Tuning a minibinder against a hydrogenase maturation protease

The starting design is a 67-residue minibinder that lays two helices and an N-terminal loop against a hydrogenase maturation protease from Thalassobacillus.

Target sequence: MKIVVLGIGNILMRDDGIGVYVVESLKGLGQLDVTYIIGETDLDYCLDAAEGSSFLFVIDAITTGKPPGTISRFELRQMPVMELGISAHNLHLFHMLHDSKVKGQLIGIEAATIDFHLGLSDILERKFLKIVEHVRRTMEDEIEILGK

Starting binder: SPFGYLDPESEKLVRDIMDEIKKILAEAYEKLKERGENAEEKVEALQDVFIYELSKLVKELRRERDQ

Predicted starting complex, target first:
Amino acid sequence: MKIVVLGIGNILMRDDGIGVYVVESLKGLGQLDVTYIIGETDLDYCLDAAEGSSFLFVIDAITTGKPPGTISRFELRQMPVMELGISAHNLHLFHMLHDSKVKGQLIGIEAATIDFHLGLSDILERKFLKIVEHVRRTMEDEIEILGK
Amino acid sequence: SPFGYLDPESEKLVRDIMDEIKKILAEAYEKLKERGENAEEKVEALQDVFIYELSKLVKELRRERDQ
Repeated sequence: MKIVVLGIGNILMRDDGIGVYVVESLKGLGQLDVTYIIGETDLDYCLDAAEGSSFLFVIDAITTGKPPGTISRFELRQMPVMELGISAHNLHLFHMLHDSKVKGQLIGIEAATIDFHLGLSDILERKFLKIVEHVRRTMEDEIEILGK
Repeated sequence: SPFGYLDPESEKLVRDIMDEIKKILAEAYEKLKERGENAEEKVEALQDVFIYELSKLVKELRRERDQ
């Protein structure tokens, strides 16, 4: 079983970079038996990373009106793409992943602020270590289910 | 940089470029507004072009760090 964890988003757009930073941190920890891919906004690279995966986790910012840092899970095959407030540069990727029928989940992290800025909002920065641990545990629990 | 995504020299370069882009966008906004144009819409489109090109540089700097 090949499990891929794909971090996407634009680090130049404040909290839109959260998926990239989270997967970078998880890759540094090395605690899960998975392949970590830092995809940023590179459509072809992200699609190549998803190719041949048995299960794909996508880590990205969402905007659904929940408190900043709230983590939500969606099945890639059934996710309500138009309701997630996904950044325009990622919409094409999510439509292609949905159409490809790849098995996996979006782990969405509620953004506080998205604007032209390198780095996270103060809110997400303060919550960052807890967000990383929550994402890690969410994936660990799903991997255990998949191994049954 | 937050979380060490870029090395310090590369981070400074990206921040310096972003600062210059913000100055360009602010000037463009004022000039378009003086002309009676839809400054907000046009500056947003210009910003999108800058972000797209700067993102390519970020990817290159990141890949160089990893080598």

The helices cover the target's Leu12, Met13, Phe116 and Leu118, while the loop reaches its Tyr21 and Phe128. All structures and outcomes here are computed, coming from comparisons of predicted interfaces rather than measurements. Each variant makes swaps in the parent, the best binder so far.

What happens with threonine in place of Glu11 and aspartate in place of Val14? In the first helix, Glu11 grazes the target's Leu118 and Val14 rests against it. The variant comes out far behind in the prediction, with no reliable placement. A charge beside leucine is a plausible cause, though neither swap is tested alone.

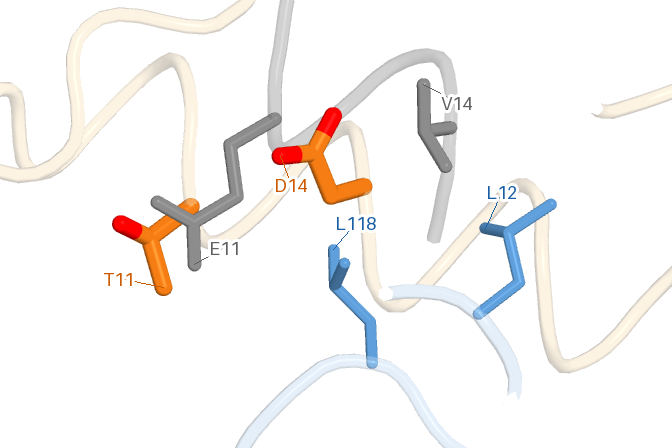
Aspartate 14 and threonine 11, overlaid on the parent's pose near target Leu12 and Leu118, with old side chains gray, new ones orange and target residues blue. The close-ups each come from a single predicted structure, whose polar contacts are dashed; the text follows the consensus of the predictions, so the two can differ.

How does leucine do in place of Phe3, which lies on the target's Tyr21, Leu120 and Phe128? The prediction is about level. Leucine keeps Tyr21 and Phe128, so a smaller hydrophobic group seems sufficient.

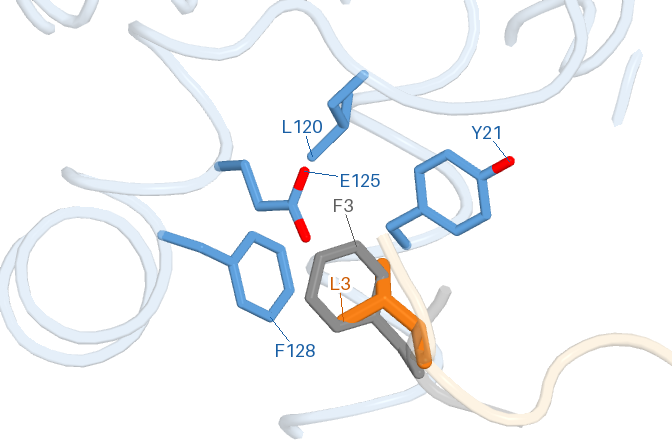
Leucine at position 3, with target Tyr21, Leu120 and Phe128.

And tyrosine in place of Phe3, on that same patch? It is predicted to bind far worse, and its position on the target is uncertain. The added hydroxyl may be hard to accommodate, but there are no contacts to confirm this.

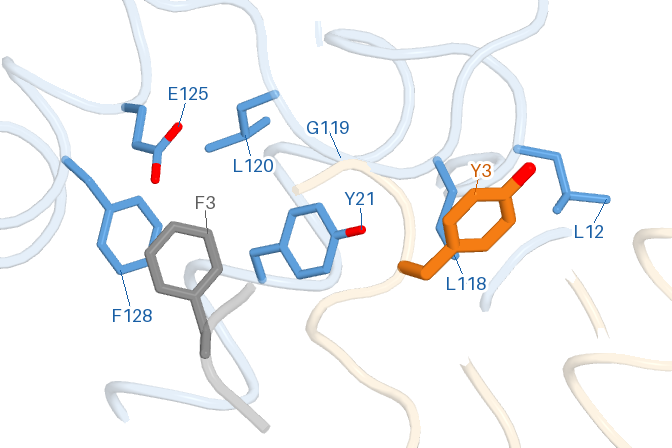
Tyrosine 3, overlaid on the parent's pose near target Tyr21, Leu120 and Phe128.

What about glutamine in place of Glu44 and valine in place of Ile51? In the second helix, Glu44 has no lasting target contact, while Ile51 meets the target's Met13 and Phe116. This variant comes out ahead in the prediction and becomes the parent. Valine keeps those partners and Gln44 stays free. The binder's Gln47 gains target Phe116, while its Ser55 loses a hydrogen bond to target Asn10. The helix may settle more snugly, but neither swap can be credited alone.

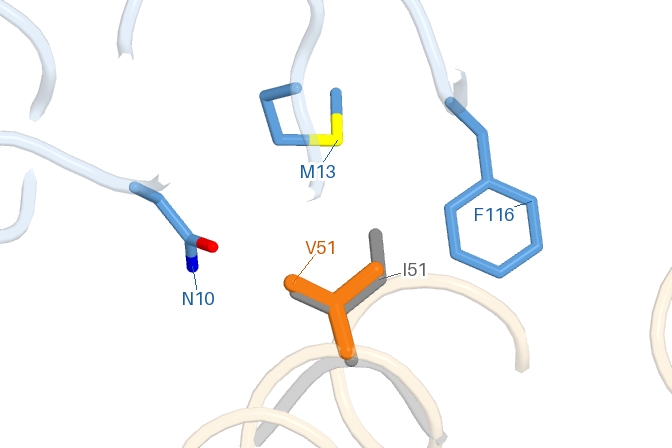
Valine at position 51, with target Asn10, Met13 and Phe116.

What comes of valine in place of Phe3 and phenylalanine in place of Lys22? In this parent, Phe3 only brushes the target's Glu125, and Lys22 lies along its Phe116. The pair is predicted to bind far worse. No dependable pose emerges, leaving the cause unclear.

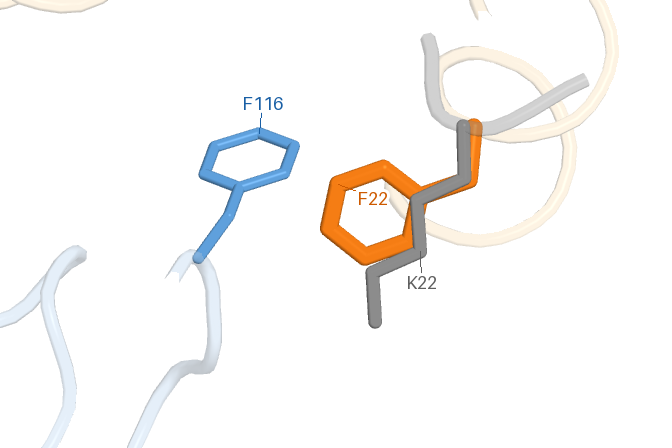
Phenylalanine 22, overlaid on the parent's pose beside target Phe116.

What does isoleucine do in place of Val14, against the target's Leu118? Predicted binding is essentially unchanged. Isoleucine holds that contact and the binder's Ser55 regains its bond to target Asn10, so there appears to be room for an extra carbon.

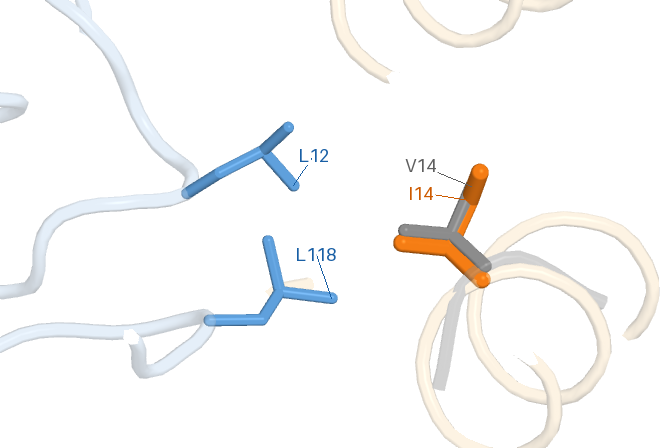
Isoleucine at position 14, with target Leu12 and Leu118.

How about phenylalanine in place of Pro2 and asparagine in place of Arg62? Pro2 now covers the target's Tyr21, Leu120 and Phe128, and Arg62 forms a salt bridge with its Glu24, though close to its like-charged Lys27. The variant falls behind in the prediction. Phe2 trades target Phe128 for Gly119 and Glu125, and Asn62 makes no steady contact. The missing salt bridge or the bulkier loop could be responsible.

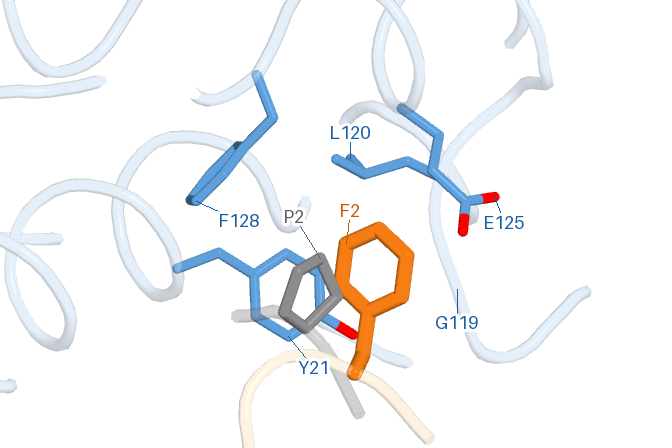
Phenylalanine at position 2, with target Tyr21, Leu120 and Phe128.

What follows from lysine in place of Tyr5 and leucine in place of Val14? Tyr5 nestles among the target's Ile11, Val20, Tyr21, Glu24 and Ile38 and hydrogen-bonds to its Glu40, while Val14 touches its Leu118. The variant is predicted to bind worse. Leu14 keeps its partner, but Lys5 retains only Glu24, and the binder shifts, bringing its loop to target Tyr45. Losing the ring probably unseats the loop.

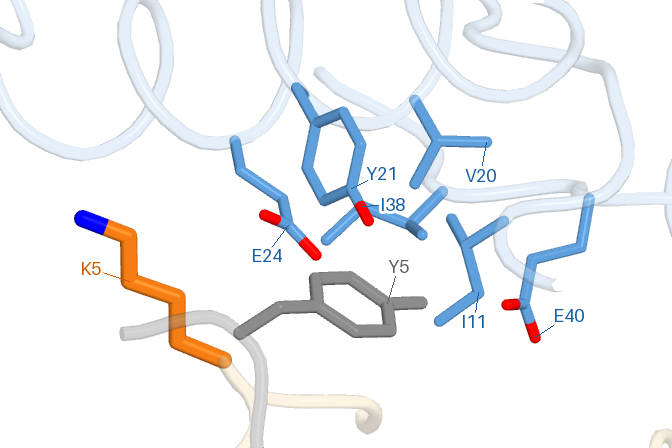
Lysine at position 5, with target Ile11, Tyr21, Glu24 and Glu40.

What of arginine in place of Met18 and leucine in place of Lys22? Met18 sits among the target's Leu12, Phe116, His117 and Leu118, and Lys22 flanks Phe116. The prediction puts this variant far behind. Both new residues touch Phe116, and Arg18 hydrogen-bonds to its backbone, but Met18's other contacts vanish and the binder's Arg15 lets go of Leu118. A charge likely suits this hydrophobic site poorly.

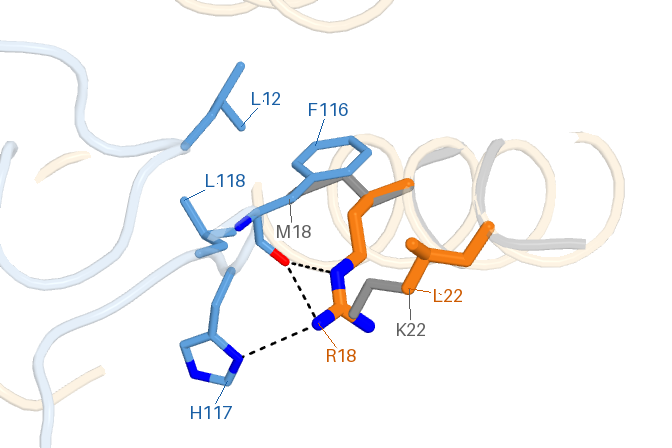
Arginine 18 and leucine 22, with target Leu12, Phe116, His117 and Leu118.

How do aspartate in place of Leu54 and phenylalanine in place of Arg62 fare? The old residues meet the target's Leu12 and Glu24, respectively. The variant is predicted to bind far worse. Neither replacement stays in touch with the target, so the cost may reflect lost hydrophobic packing, the lost salt bridge or both.

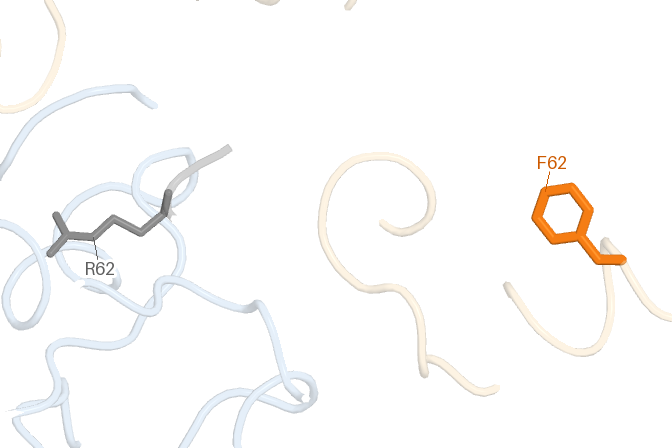
Phenylalanine at position 62, with the parent overlaid on the new pose and no target residue near enough to draw.

What about threonine in place of Tyr5 and glutamine in place of Ser55? Tyr5 spans the target from Tyr21 to Glu40, while Ser55 skims its Asn10, Leu12 and Thr41. This variant comes out far behind in the prediction. Gln55 hydrogen-bonds to Asn10 and Thr41, but Thr5 makes only glancing contacts. The new bonds apparently cannot make up for the ring.

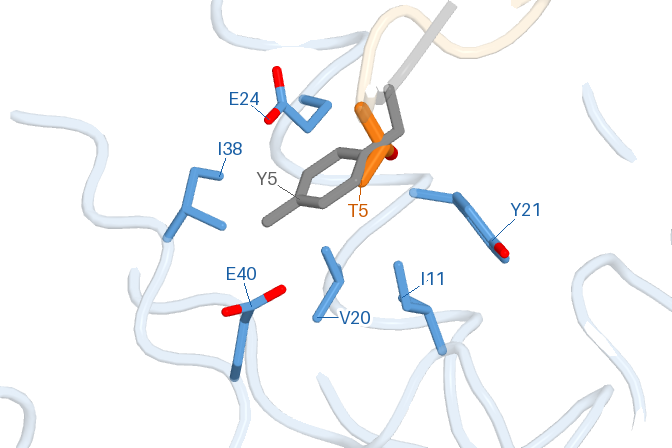
Threonine at position 5, with target Ile11, Tyr21, Glu24 and Glu40.

What if arginine goes in place of both Phe3 and Met18? Phe3 is just within reach of the target's Glu125, and Met18 fills the site between its Leu12 and Leu118. The variant is predicted to bind far worse. Arg3 gains a salt bridge to Glu125 and lies across target Tyr21, Leu120 and Phe128, but Arg18 keeps only target Phe116. Position 18 is the likelier cause.

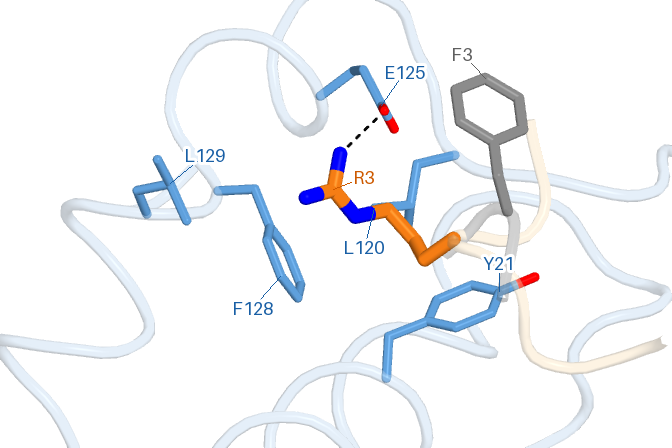
Arginine at position 3, with target Tyr21, Glu125 and Phe128.

What does serine alone do in place of Tyr5, with its broad contacts and its bond to the target's Glu40? It comes out behind in the prediction. Serine touches target Tyr21 and hydrogen-bonds to Glu24, but misses Ile11, Val20, Ile38 and Glu40. It seems too small to fill the site.

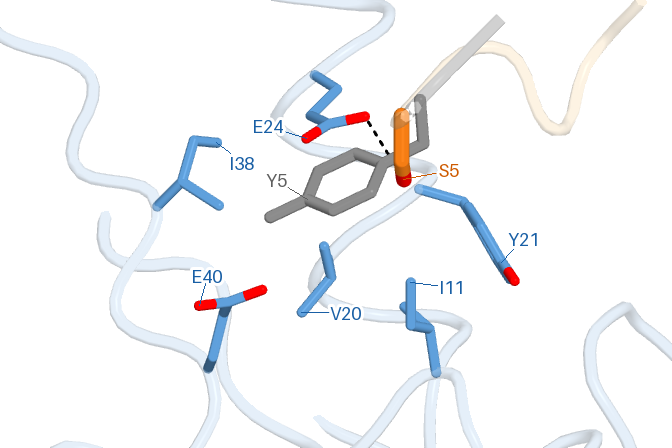
Serine at position 5, with target Tyr21, Glu24 and Glu40.

How does leucine in place of Phe3 fare in this parent, where the ring only skirts the target's Glu125? The prediction again hardly moves. Leucine lightly touches target Tyr21 and Gly119, suggesting that neither side chain contributes much here.

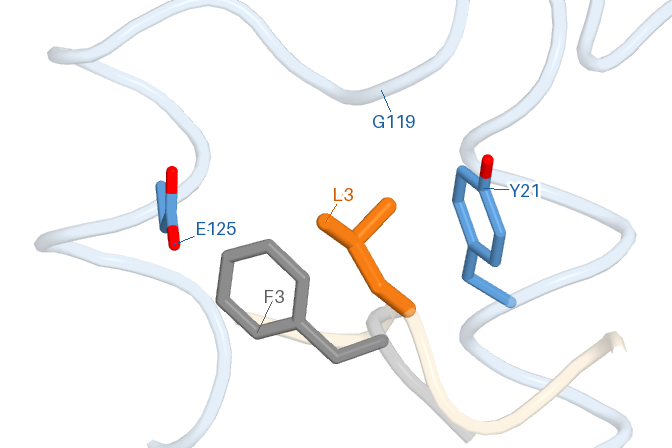
Leucine at position 3, with target Tyr21, Gly119 and Glu125.

What about valine in place of Pro2, which rests on the target's Tyr21, Leu120 and Phe128? This variant is predicted to bind better and becomes the parent. Valine contacts target Tyr21 and Leu118, and the binder's Phe3 is back on Tyr21, Leu120 and Phe128. Removing proline's backbone constraint may let both residues fit together.

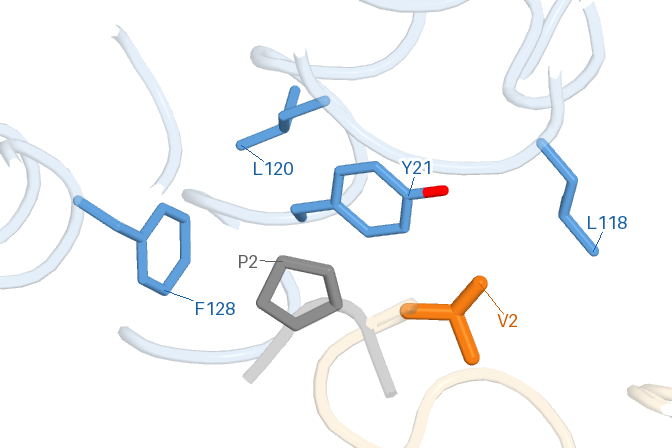
Valine at position 2, with target Tyr21, Leu118, Leu120 and Phe128.

What happens with lysine in place of Met18, amid the target's Leu12, Phe116, His117 and Leu118? It lands far behind in the prediction. Lysine loses both leucines, and the binder's Lys59 loses a salt bridge to target Asp42. This lone swap supports the inference that the site disfavors positive charge.

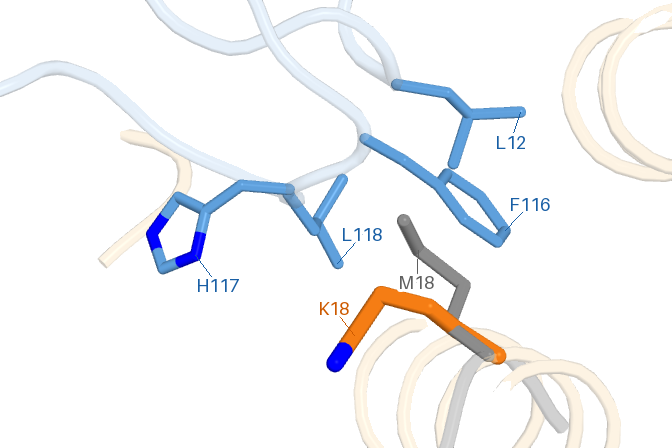
Lysine at position 18, with target Leu12, Phe116, His117 and Leu118.

And valine in place of Leu6 with phenylalanine in place of Leu54? Leu6 grazes the target's Ile11, and Leu54 leans on its Leu12. The variant is predicted to bind far worse. Phe54 keeps Leu12, but Val6 loses contact and the binder's Tyr5 slips off target Ile11 and Val20. Either swap might have displaced the loop.

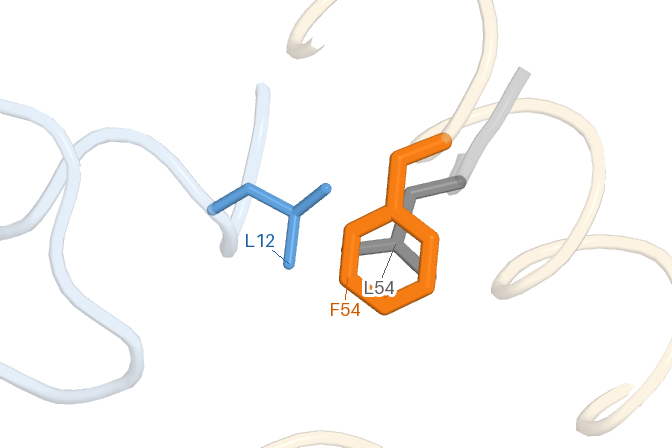
Phenylalanine at position 54, with target Leu12.

How does tryptophan do in place of Phe3, now against the target's Tyr21, Leu120, Glu125 and Phe128? It runs about even in the prediction. Tryptophan hydrogen-bonds to Glu125 and reaches target Leu129 but leaves Tyr21 and Leu120, so gains and losses seem to cancel.

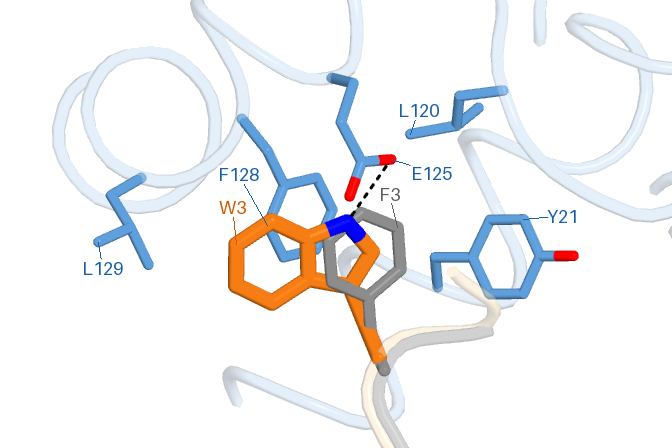
Tryptophan at position 3, with target Glu125, Phe128 and Leu129.

What about isoleucine in place of Met18, between the target's Leu12, Phe116, His117 and Leu118? Predicted binding stays much the same. Isoleucine keeps Phe116 and Leu118, while the binder's Val51 picks up Leu12. An uncharged, oily substitute appears acceptable.

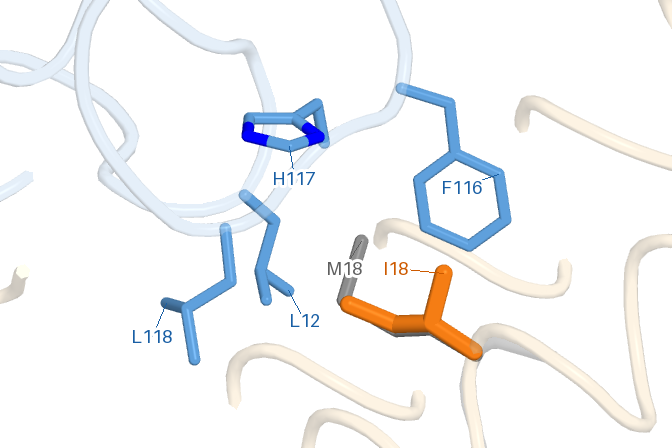
Isoleucine at position 18, with target Leu12, Phe116, His117 and Leu118.

The best design overall carries valine in place of Pro2, glutamine in place of Glu44 and valine in place of Ile51. It is predicted to bind far better than the start, with a confidently modelled interface.

Final binder: SVFGYLDPESEKLVRDIMDEIKKILAEAYEKLKERGENAEEKVQALQDVFVYELSKLVKELRRERDQ

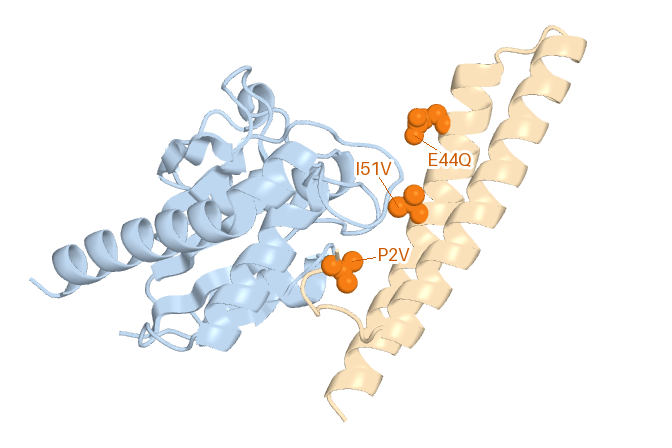
The final complex, with the target pale blue, the binder pale orange and side chains that differ from the start as orange spheres.

So what does this target want from a binder? The predictions favor hydrophobic cover for its Leu12, Met13, Phe116 and Leu118: methionine or isoleucine at binder position 18, valine or isoleucine at 14, leucine at 54, and valine at 51, tested only alongside Gln44. In the binder's loop, they favor valine at 2 and tyrosine at 5, whose ring meets target Ile11, Val20 and Tyr21 while its hydroxyl can reach Glu40. Binder position 3 accepts phenylalanine, leucine or tryptophan. Arg62, paired with target Glu24, looks worth keeping, although it is never swapped alone.

The predictions argue against a positive charge at binder position 18, a small polar residue at 5 and tyrosine at 3. Less certainly, since the evidence comes from paired swaps, they disfavor aspartate at 14 or 54, phenylalanine at 54 and lysine at 5. New hydrogen bonds and salt bridges do not appear to repay the loss of hydrophobic packing at positions 5 and 18.